The target is Bm5851, from Rhabditida.

Target sequence: MYRPLGARQKDISTRLMKPTCPDIRIKDVLHLVKNWNSAWEFNGDITVFDAGIAQYLLVDDRSHDVFFASLILGKPSLRCKLVNNEPKDVLDEEAENTFNLVGENETLEEERKEIDHLKTVLSRKGYRFIDV

Starting minibinder sequence: HLTPPEELSALAAEARAIYDRYLRASPEDAAELKRRLGRIKDRLEEVAEEGGPDAERRYLEVLDELSPVAREAFRENLRRRRAAERQQQ

Every structure here is a computed model, and every effect on binding is predicted from those models rather than measured.

The first round changes the binder's isoleucine 40 to methionine and phenylalanine 74 to asparagine, and what the pair does to predicted binding is weaken it. Phe74, on helix 3, rests against the target's Ala51, Leu57 and Val90, while Ile40, on helix 2, only grazes target Ile53. The variant cannot be placed reliably. Losing a large hydrophobic ring is the likelier cause, though the changes are not separated.

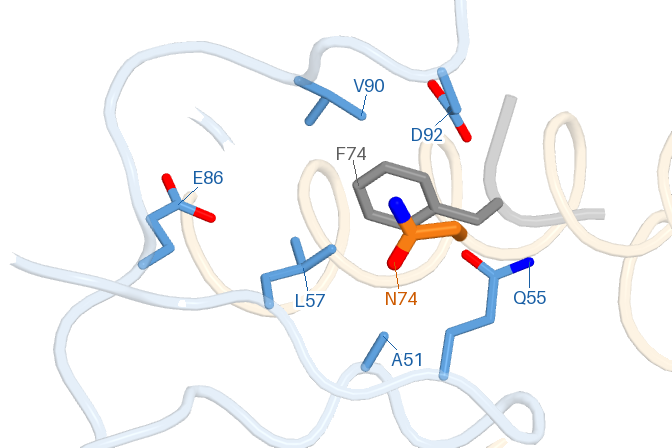
Phenylalanine 74 to asparagine, with the old side chain gray, the new one orange, and target residues including Ala51, Leu57 and Val90 blue. The close-ups each come from a single predicted structure, whose polar contacts are dashed; the text follows the consensus of the predictions, so the two can differ.

Changing arginine 71 to alanine seems to diminish predicted affinity sharply. This helix 3 arginine lies against the target's Lys18, hydrogen-bonds to its Gln55 and forms a salt bridge with its Glu96. Alanine has neither the reach nor the charge to do this, which may be why no dependable complex emerges.

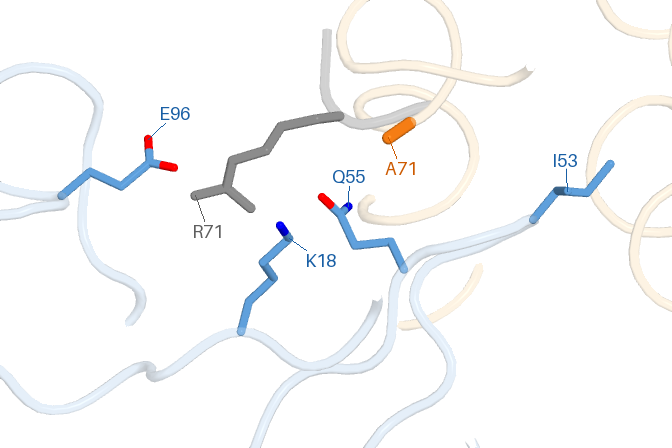
Arginine 71 to alanine, overlaid on the parent's pose, with target Lys18, Gln55 and Glu96.

The computed effect of serine 67 to alanine on binding is neutral. Either side chain on helix 3 just brushes target Ala54, so the hydroxyl appears to add little. The salt bridge from binder Arg75 to target Glu96 disappears at no evident cost. The change is not kept.

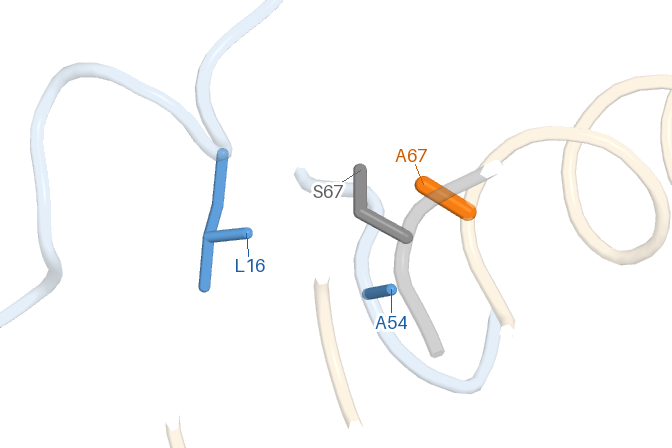
Serine 67 to alanine, with target Leu16 and Ala54.

The phenylalanine 74 to histidine variant probably binds less strongly, according to the prediction, and its placement is uncertain. Histidine keeps a ring but is smaller and more polar, so it plausibly covers the target's Ala51, Leu57 and Val90 less well.

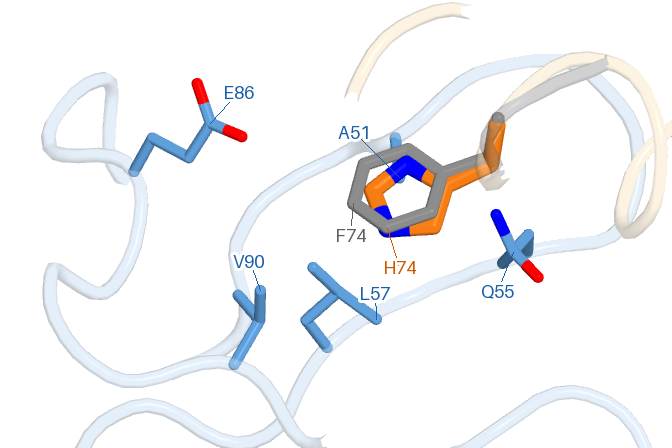
Phenylalanine 74 to histidine, overlaid on the parent's pose, with target Ala51, Leu57 and Val90.

The next round examines glutamate 45 to arginine with aspartate 64 to glutamate, and the result is a large predicted loss relative to the parent sequence, still the starting design. Glu45 on helix 2 pairs with target Lys10, and Asp64 on helix 3 with target Arg15. Arginine would turn the first attraction into repulsion, while the longer glutamate might misalign the second. No trustworthy pose results, and the blame cannot be divided.

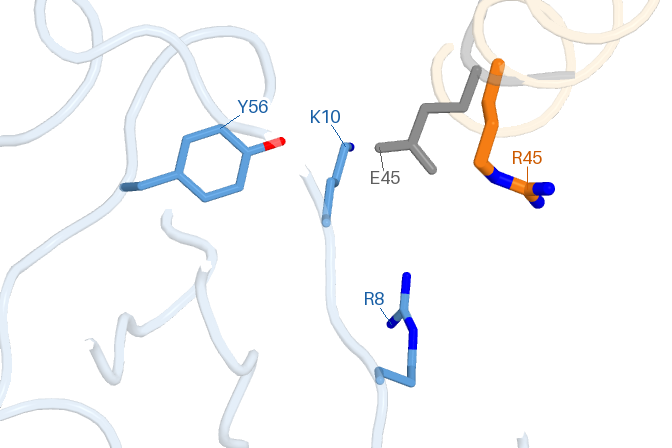
Glutamate 45 to arginine, overlaid on the parent's pose, with target Arg8, Lys10 and Tyr56.

What glutamate 49 to serine and leucine 63 to lysine do together is greatly weaken modelled binding. Glu49 on helix 2 has no consistent contact, whereas Leu63 on helix 3 nestles against the target's Leu16 and Ala54. The variant finds no convincing position. A charge in that nonpolar contact is the more plausible problem, although it is not tested alone.

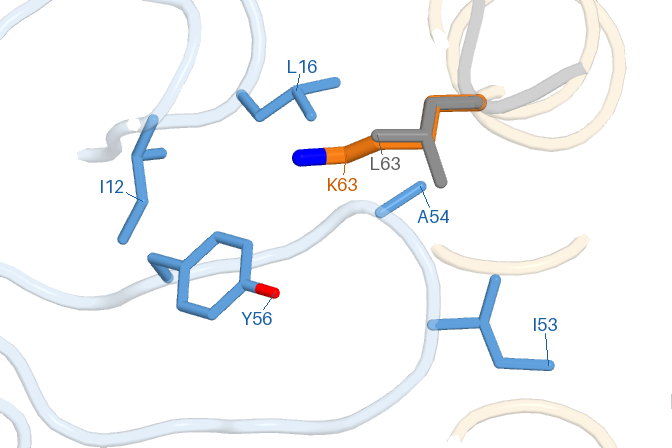
Leucine 63 to lysine, overlaid on the parent's pose, with target Leu16, Ile53 and Ala54.

Glutamate 49 to alanine seems to leave predicted affinity intact. Neither residue steadily engages the target, and binder Arg75 again lets go of target Glu96 without penalty. This tolerance adds to the suspicion that lysine caused the previous loss. The parent sequence stays as it is.

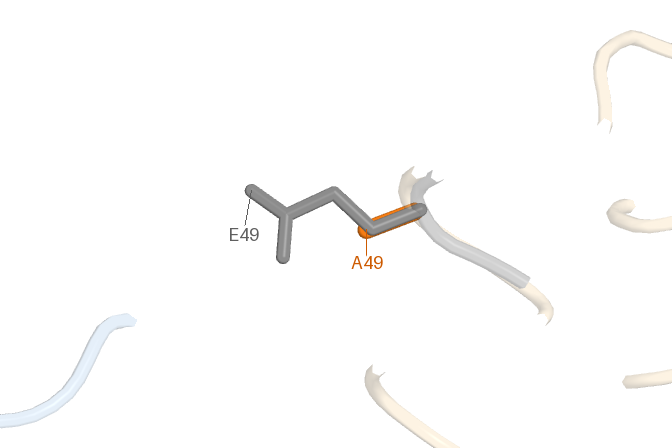
Glutamate 49 to alanine, with the parent overlaid on the new pose and no target residue near enough to draw.

The predicted effect of alanine 70 to leucine is detrimental. Ala70, on helix 3, makes only glancing contact with the target's Ile53 and Gln55. Leucine may be too bulky for the gap, but the variant's pose is too uncertain to confirm it.

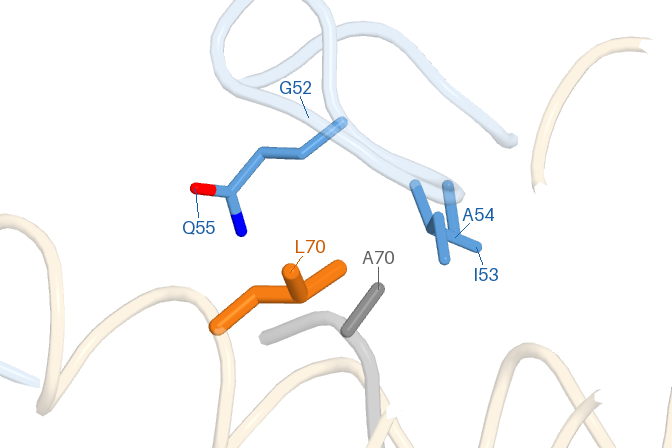
Alanine 70 to leucine, with target Gly52, Ile53, Ala54 and Gln55.

The leucine 60 to glutamate variant is expected to bind more strongly. Leucine at this helix 3 position hardly reaches target Arg15, whereas glutamate forms a salt bridge with it, suggesting that the arginine is better served by a polar partner. Binder Lys41 also gains a hydrogen bond to the backbone of target Gly52. This variant becomes the parent sequence.

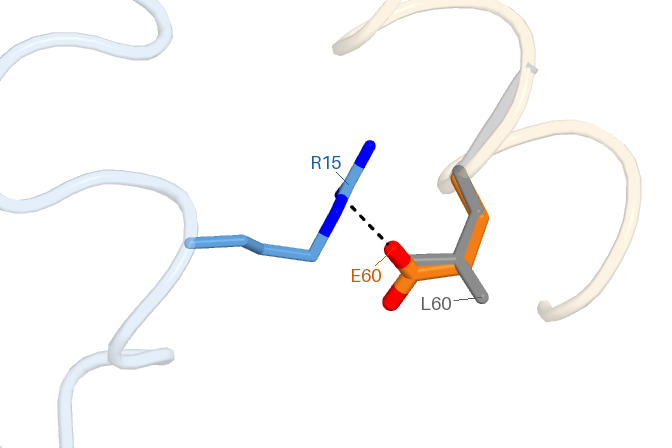
Leucine 60 to glutamate beside target Arg15, with the earlier binder overlaid on the new pose.

For phenylalanine 74 to tyrosine, the result is a large gain in predicted binding over the parent sequence. In that parent, the ring contacts the target's Phe49, Ala51, Leu57, Glu86 and Val90. Tyrosine stays against Ala51 and Leu57 and hydrogen-bonds to Glu86. The hydroxyl probably accounts for the gain, satisfying an acid at the edge of a hydrophobic patch, even though packing is lost between binder Lys41 and target Tyr56 and between binder Leu44 and target Ile53. Tyr74 is carried forward with Glu60.

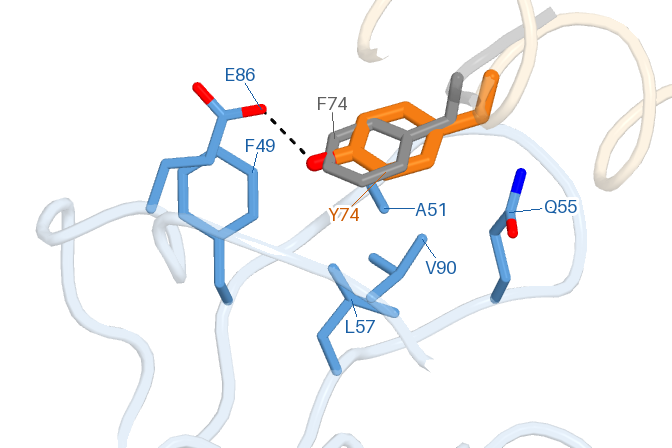
Phenylalanine 74 to tyrosine, with target Ala51, Leu57, Glu86 and Val90.

What arginine 75 to glutamate does to computed binding is weaken it. Arg75, on helix 3, leans on target Glu93 and pairs with target Glu96, while glutamate merely skims the target's Val90 and Leu91. The backbone of binder Ala70 also loses its hydrogen bond to target Gln55. Since the salt bridge lapses harmlessly in earlier rounds, the cost may come from bringing negative charge toward an acidic stretch.

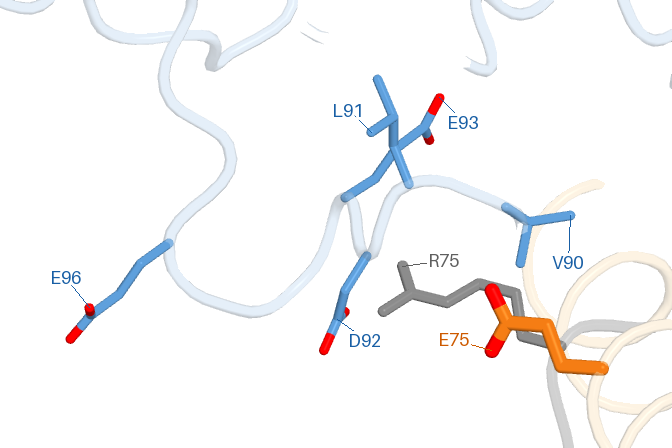
Arginine 75 to glutamate, with target Val90, Leu91, Asp92, Glu93 and Glu96.

Alanine 15 to leucine with tyrosine 74 to isoleucine seems to diminish modelled affinity severely. Ala15, on helix 1, lightly touches target Ile53, but leucine holds no steady contact. Ile74 gives up the hydrogen bond to target Glu86 and lies against the target's Lys18, Ile53, Gln55 and Val90 in a shifted pose. Binder Tyr19 and Leu37 pick up target Ile53, while binder Lys41 leaves the target's Gly52 and Ile53 and nears its like-charged Lys10. Losing the tyrosine is a likely cause, but Leu15 may contribute.

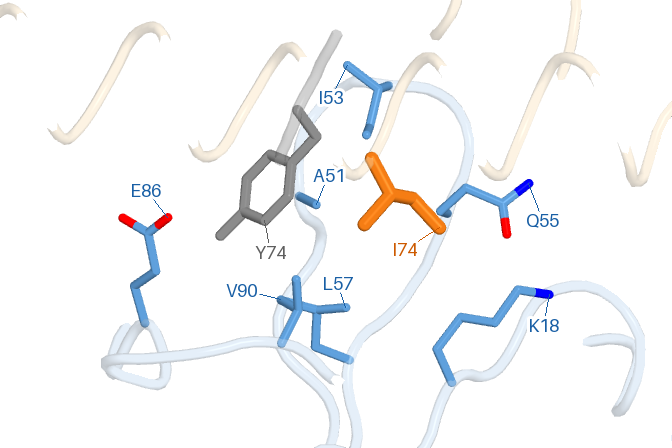
Tyrosine 74 to isoleucine, with target Lys18, Ile53, Gln55, Glu86 and Val90.

On the current parent sequence, the predicted effect of serine 67 to alanine is neutral. Serine grazes the target's Lys18 and Ala54, and alanine only the latter. Binder Tyr74 adds contact with target Val90 without a clear benefit, and serine stays.

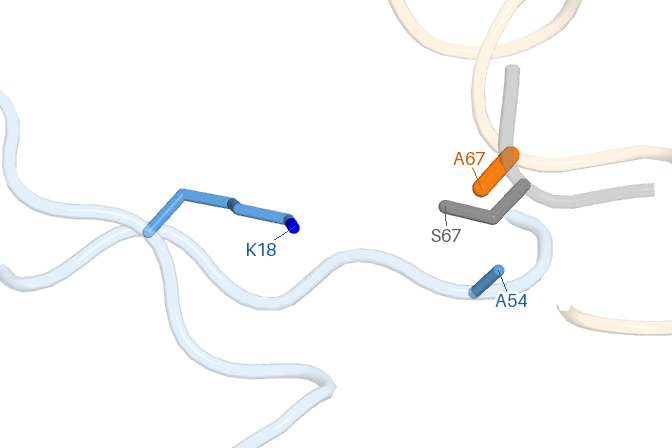
Serine 67 to alanine, with target Lys18 and Ala54.

The variant combining isoleucine 40 to valine and leucine 63 to tyrosine is predicted to bind far less strongly. The contacts do not readily explain this: Val40 still brushes target Ile53, and Tyr63 still sits on target Leu16 and Ala54. Binder Lys41 loses its bond to target Gly52 and approaches target Lys10, while binder Tyr19 and Leu44 gain contact with target Ile53. Tyrosine may be too large here, but neither change is isolated.

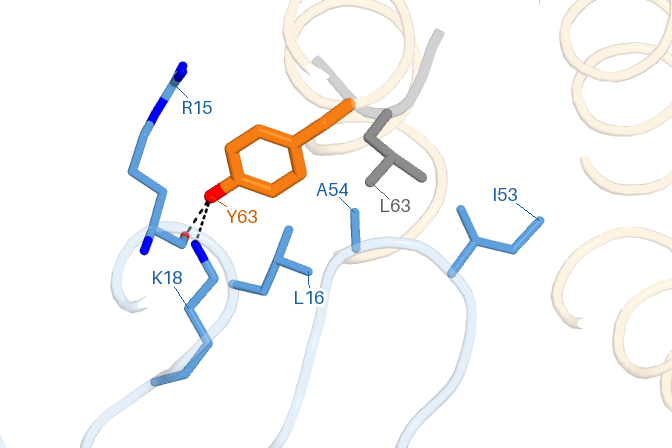
Leucine 63 to tyrosine, with target Arg15, Leu16 and Ala54.

When tyrosine 74 to leucine is examined, the result is a computed loss relative to the parent sequence. Leucine contacts the target's Gln55, Leu57 and Val90, but leaves its Ala51 and cannot hydrogen-bond to its Glu86. New contacts from binder Arg81 to target Glu86 and Pro87, and from binder Leu44 to target Ile53, do not compensate. Hydrophobicity alone appears to be no substitute for the ring and hydroxyl.

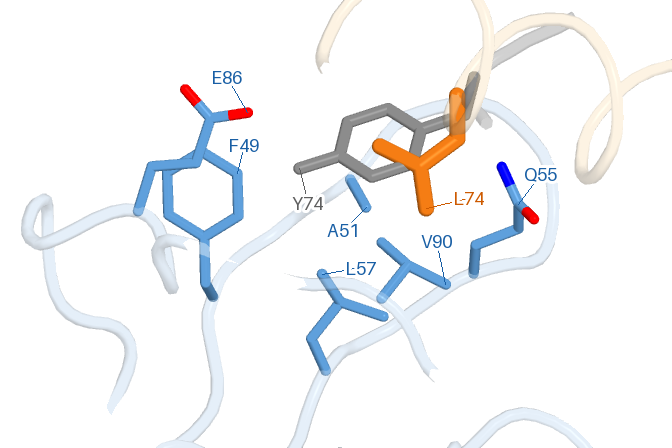
Tyrosine 74 to leucine, with target Ala51, Gln55, Leu57, Glu86 and Val90.

What leucine 23 to alanine and alanine 70 to threonine do to predicted binding is strengthen it. Position 23, on helix 1, has no steady target contact either way. Ala70 offers a backbone hydrogen bond to target Gln55, whereas Thr70 fits against the target's Gly52, Ile53 and Gln55 and hydrogen-bonds to the Ile53 backbone. Binder Tyr19 and Ile40 also engage that isoleucine, although binder Lys41 leaves target Gly52 and nears target Lys10, and binder Leu63 parts from target Leu16. Threonine may fill a gap too tight for leucine, but the credit belongs to the pair, and both are carried forward.

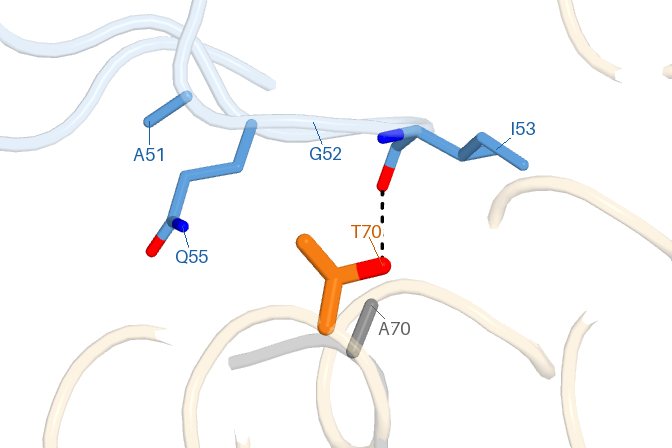
Alanine 70 to threonine, with target Ala51, Gly52, Ile53 and Gln55.

Leucine 66 to methionine seems to leave computed affinity intact. Both side chains reach from helix 3 to target Ile53, so either hydrophobic shape apparently serves. Binder Lys41 and Leu63 regain target Gly52 and Leu16 respectively, while binder Ile40 loses its packing against target Ile53. Leucine is retained.

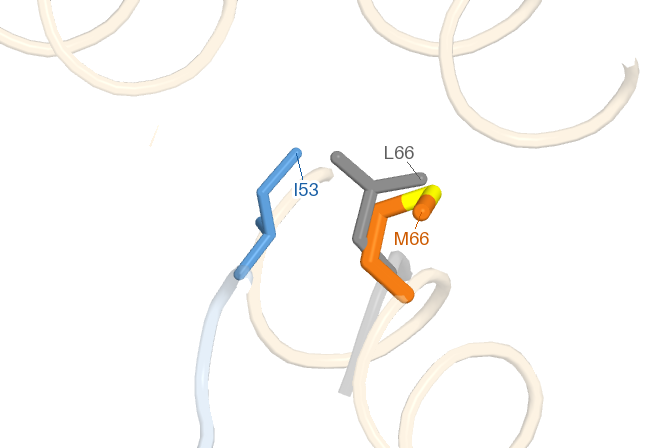
Leucine 66 to methionine, with target Ile53.

The modelled effect of glutamate 60 to glutamine is neutral. The salt bridge with target Arg15 gives way to hydrogen bonds from the glutamine's side chain and backbone, and binder Arg75 gains one to the backbone of target Leu91. Position 60 therefore seems to need a polar group more than a full charge. The parent sequence keeps glutamate.

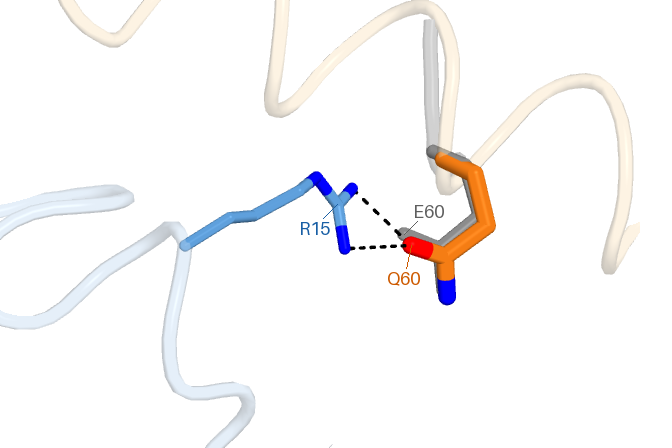
Glutamate 60 to glutamine, with target Arg15.

With Thr70 now in place, the serine 67 to alanine variant is expected to bind about as strongly as the parent sequence. Faint contact with the target's Lys18 and Ala54 again narrows to Ala54, and binder Lys41 recovers its hydrogen bond to target Gly52. The change is not adopted.

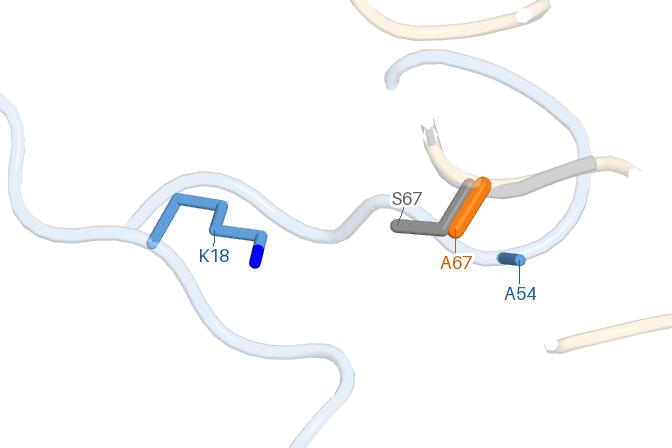
Serine 67 to alanine, beside target Lys18 and Ala54.

The best design overall carries leucine 23 to alanine, leucine 60 to glutamate, alanine 70 to threonine and phenylalanine 74 to tyrosine. It is predicted to bind far better than the start, and its interface is modelled with confidence.

Final sequence: HLTPPEELSALAAEARAIYDRYARASPEDAAELKRRLGRIKDRLEEVAEEGGPDAERRYEEVLDELSPVTREAYRENLRRRRAAERQQQ

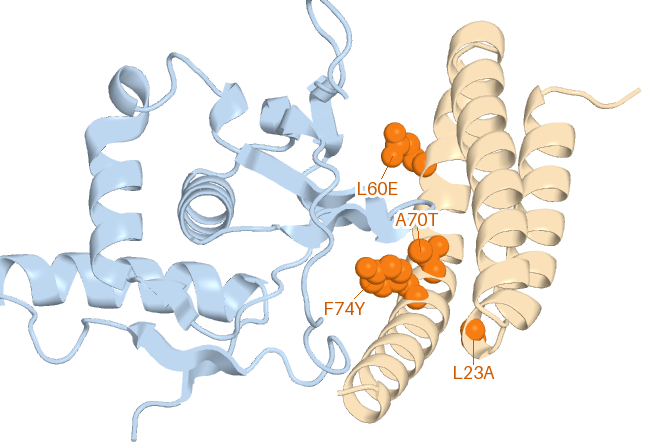
The whole final complex, with the target pale blue, the binder pale orange and side chains that differ from the start as orange spheres.

The predictions favor a binder that surrounds the target's Ile53 loop with both nonpolar side chains and backbone partners. Binder Ile40, Lys41, Leu44 and Leu66 enclose the isoleucine, with methionine equally acceptable at 66, while Tyr19 and Thr70 hydrogen-bond to its backbone. A compact residue appears to suit position 70, though threonine is only assessed alongside Ala23. The clearest preference is at binder position 74, where tyrosine covers the target's Phe49, Ala51, Leu57 and Val90 and bonds to its Glu86. Tyrosine outranks phenylalanine and leucine, and histidine falls below phenylalanine.

Around this core, the models favor complementary polar groups. Binder Lys41 pairs with target Asp50, Glu45 with target Lys10, and Arg81 with target Glu86, while Asp64 and either glutamate or glutamine at 60 hold target Arg15. Binder Arg75, Leu78 and Arg82 line the target loop from Pro87 to Val90. Binder Arg71 is worth keeping, since removing it from the start is very costly, although it is not among the final contacts. Positions 49 and 67 tolerate alanine.

The predictions argue against leucine at 70, glutamate at 75 and giving up the ring at 74. They also caution against arginine at 45 and lysine or tyrosine at 63, with less certainty because each is seen only alongside another change.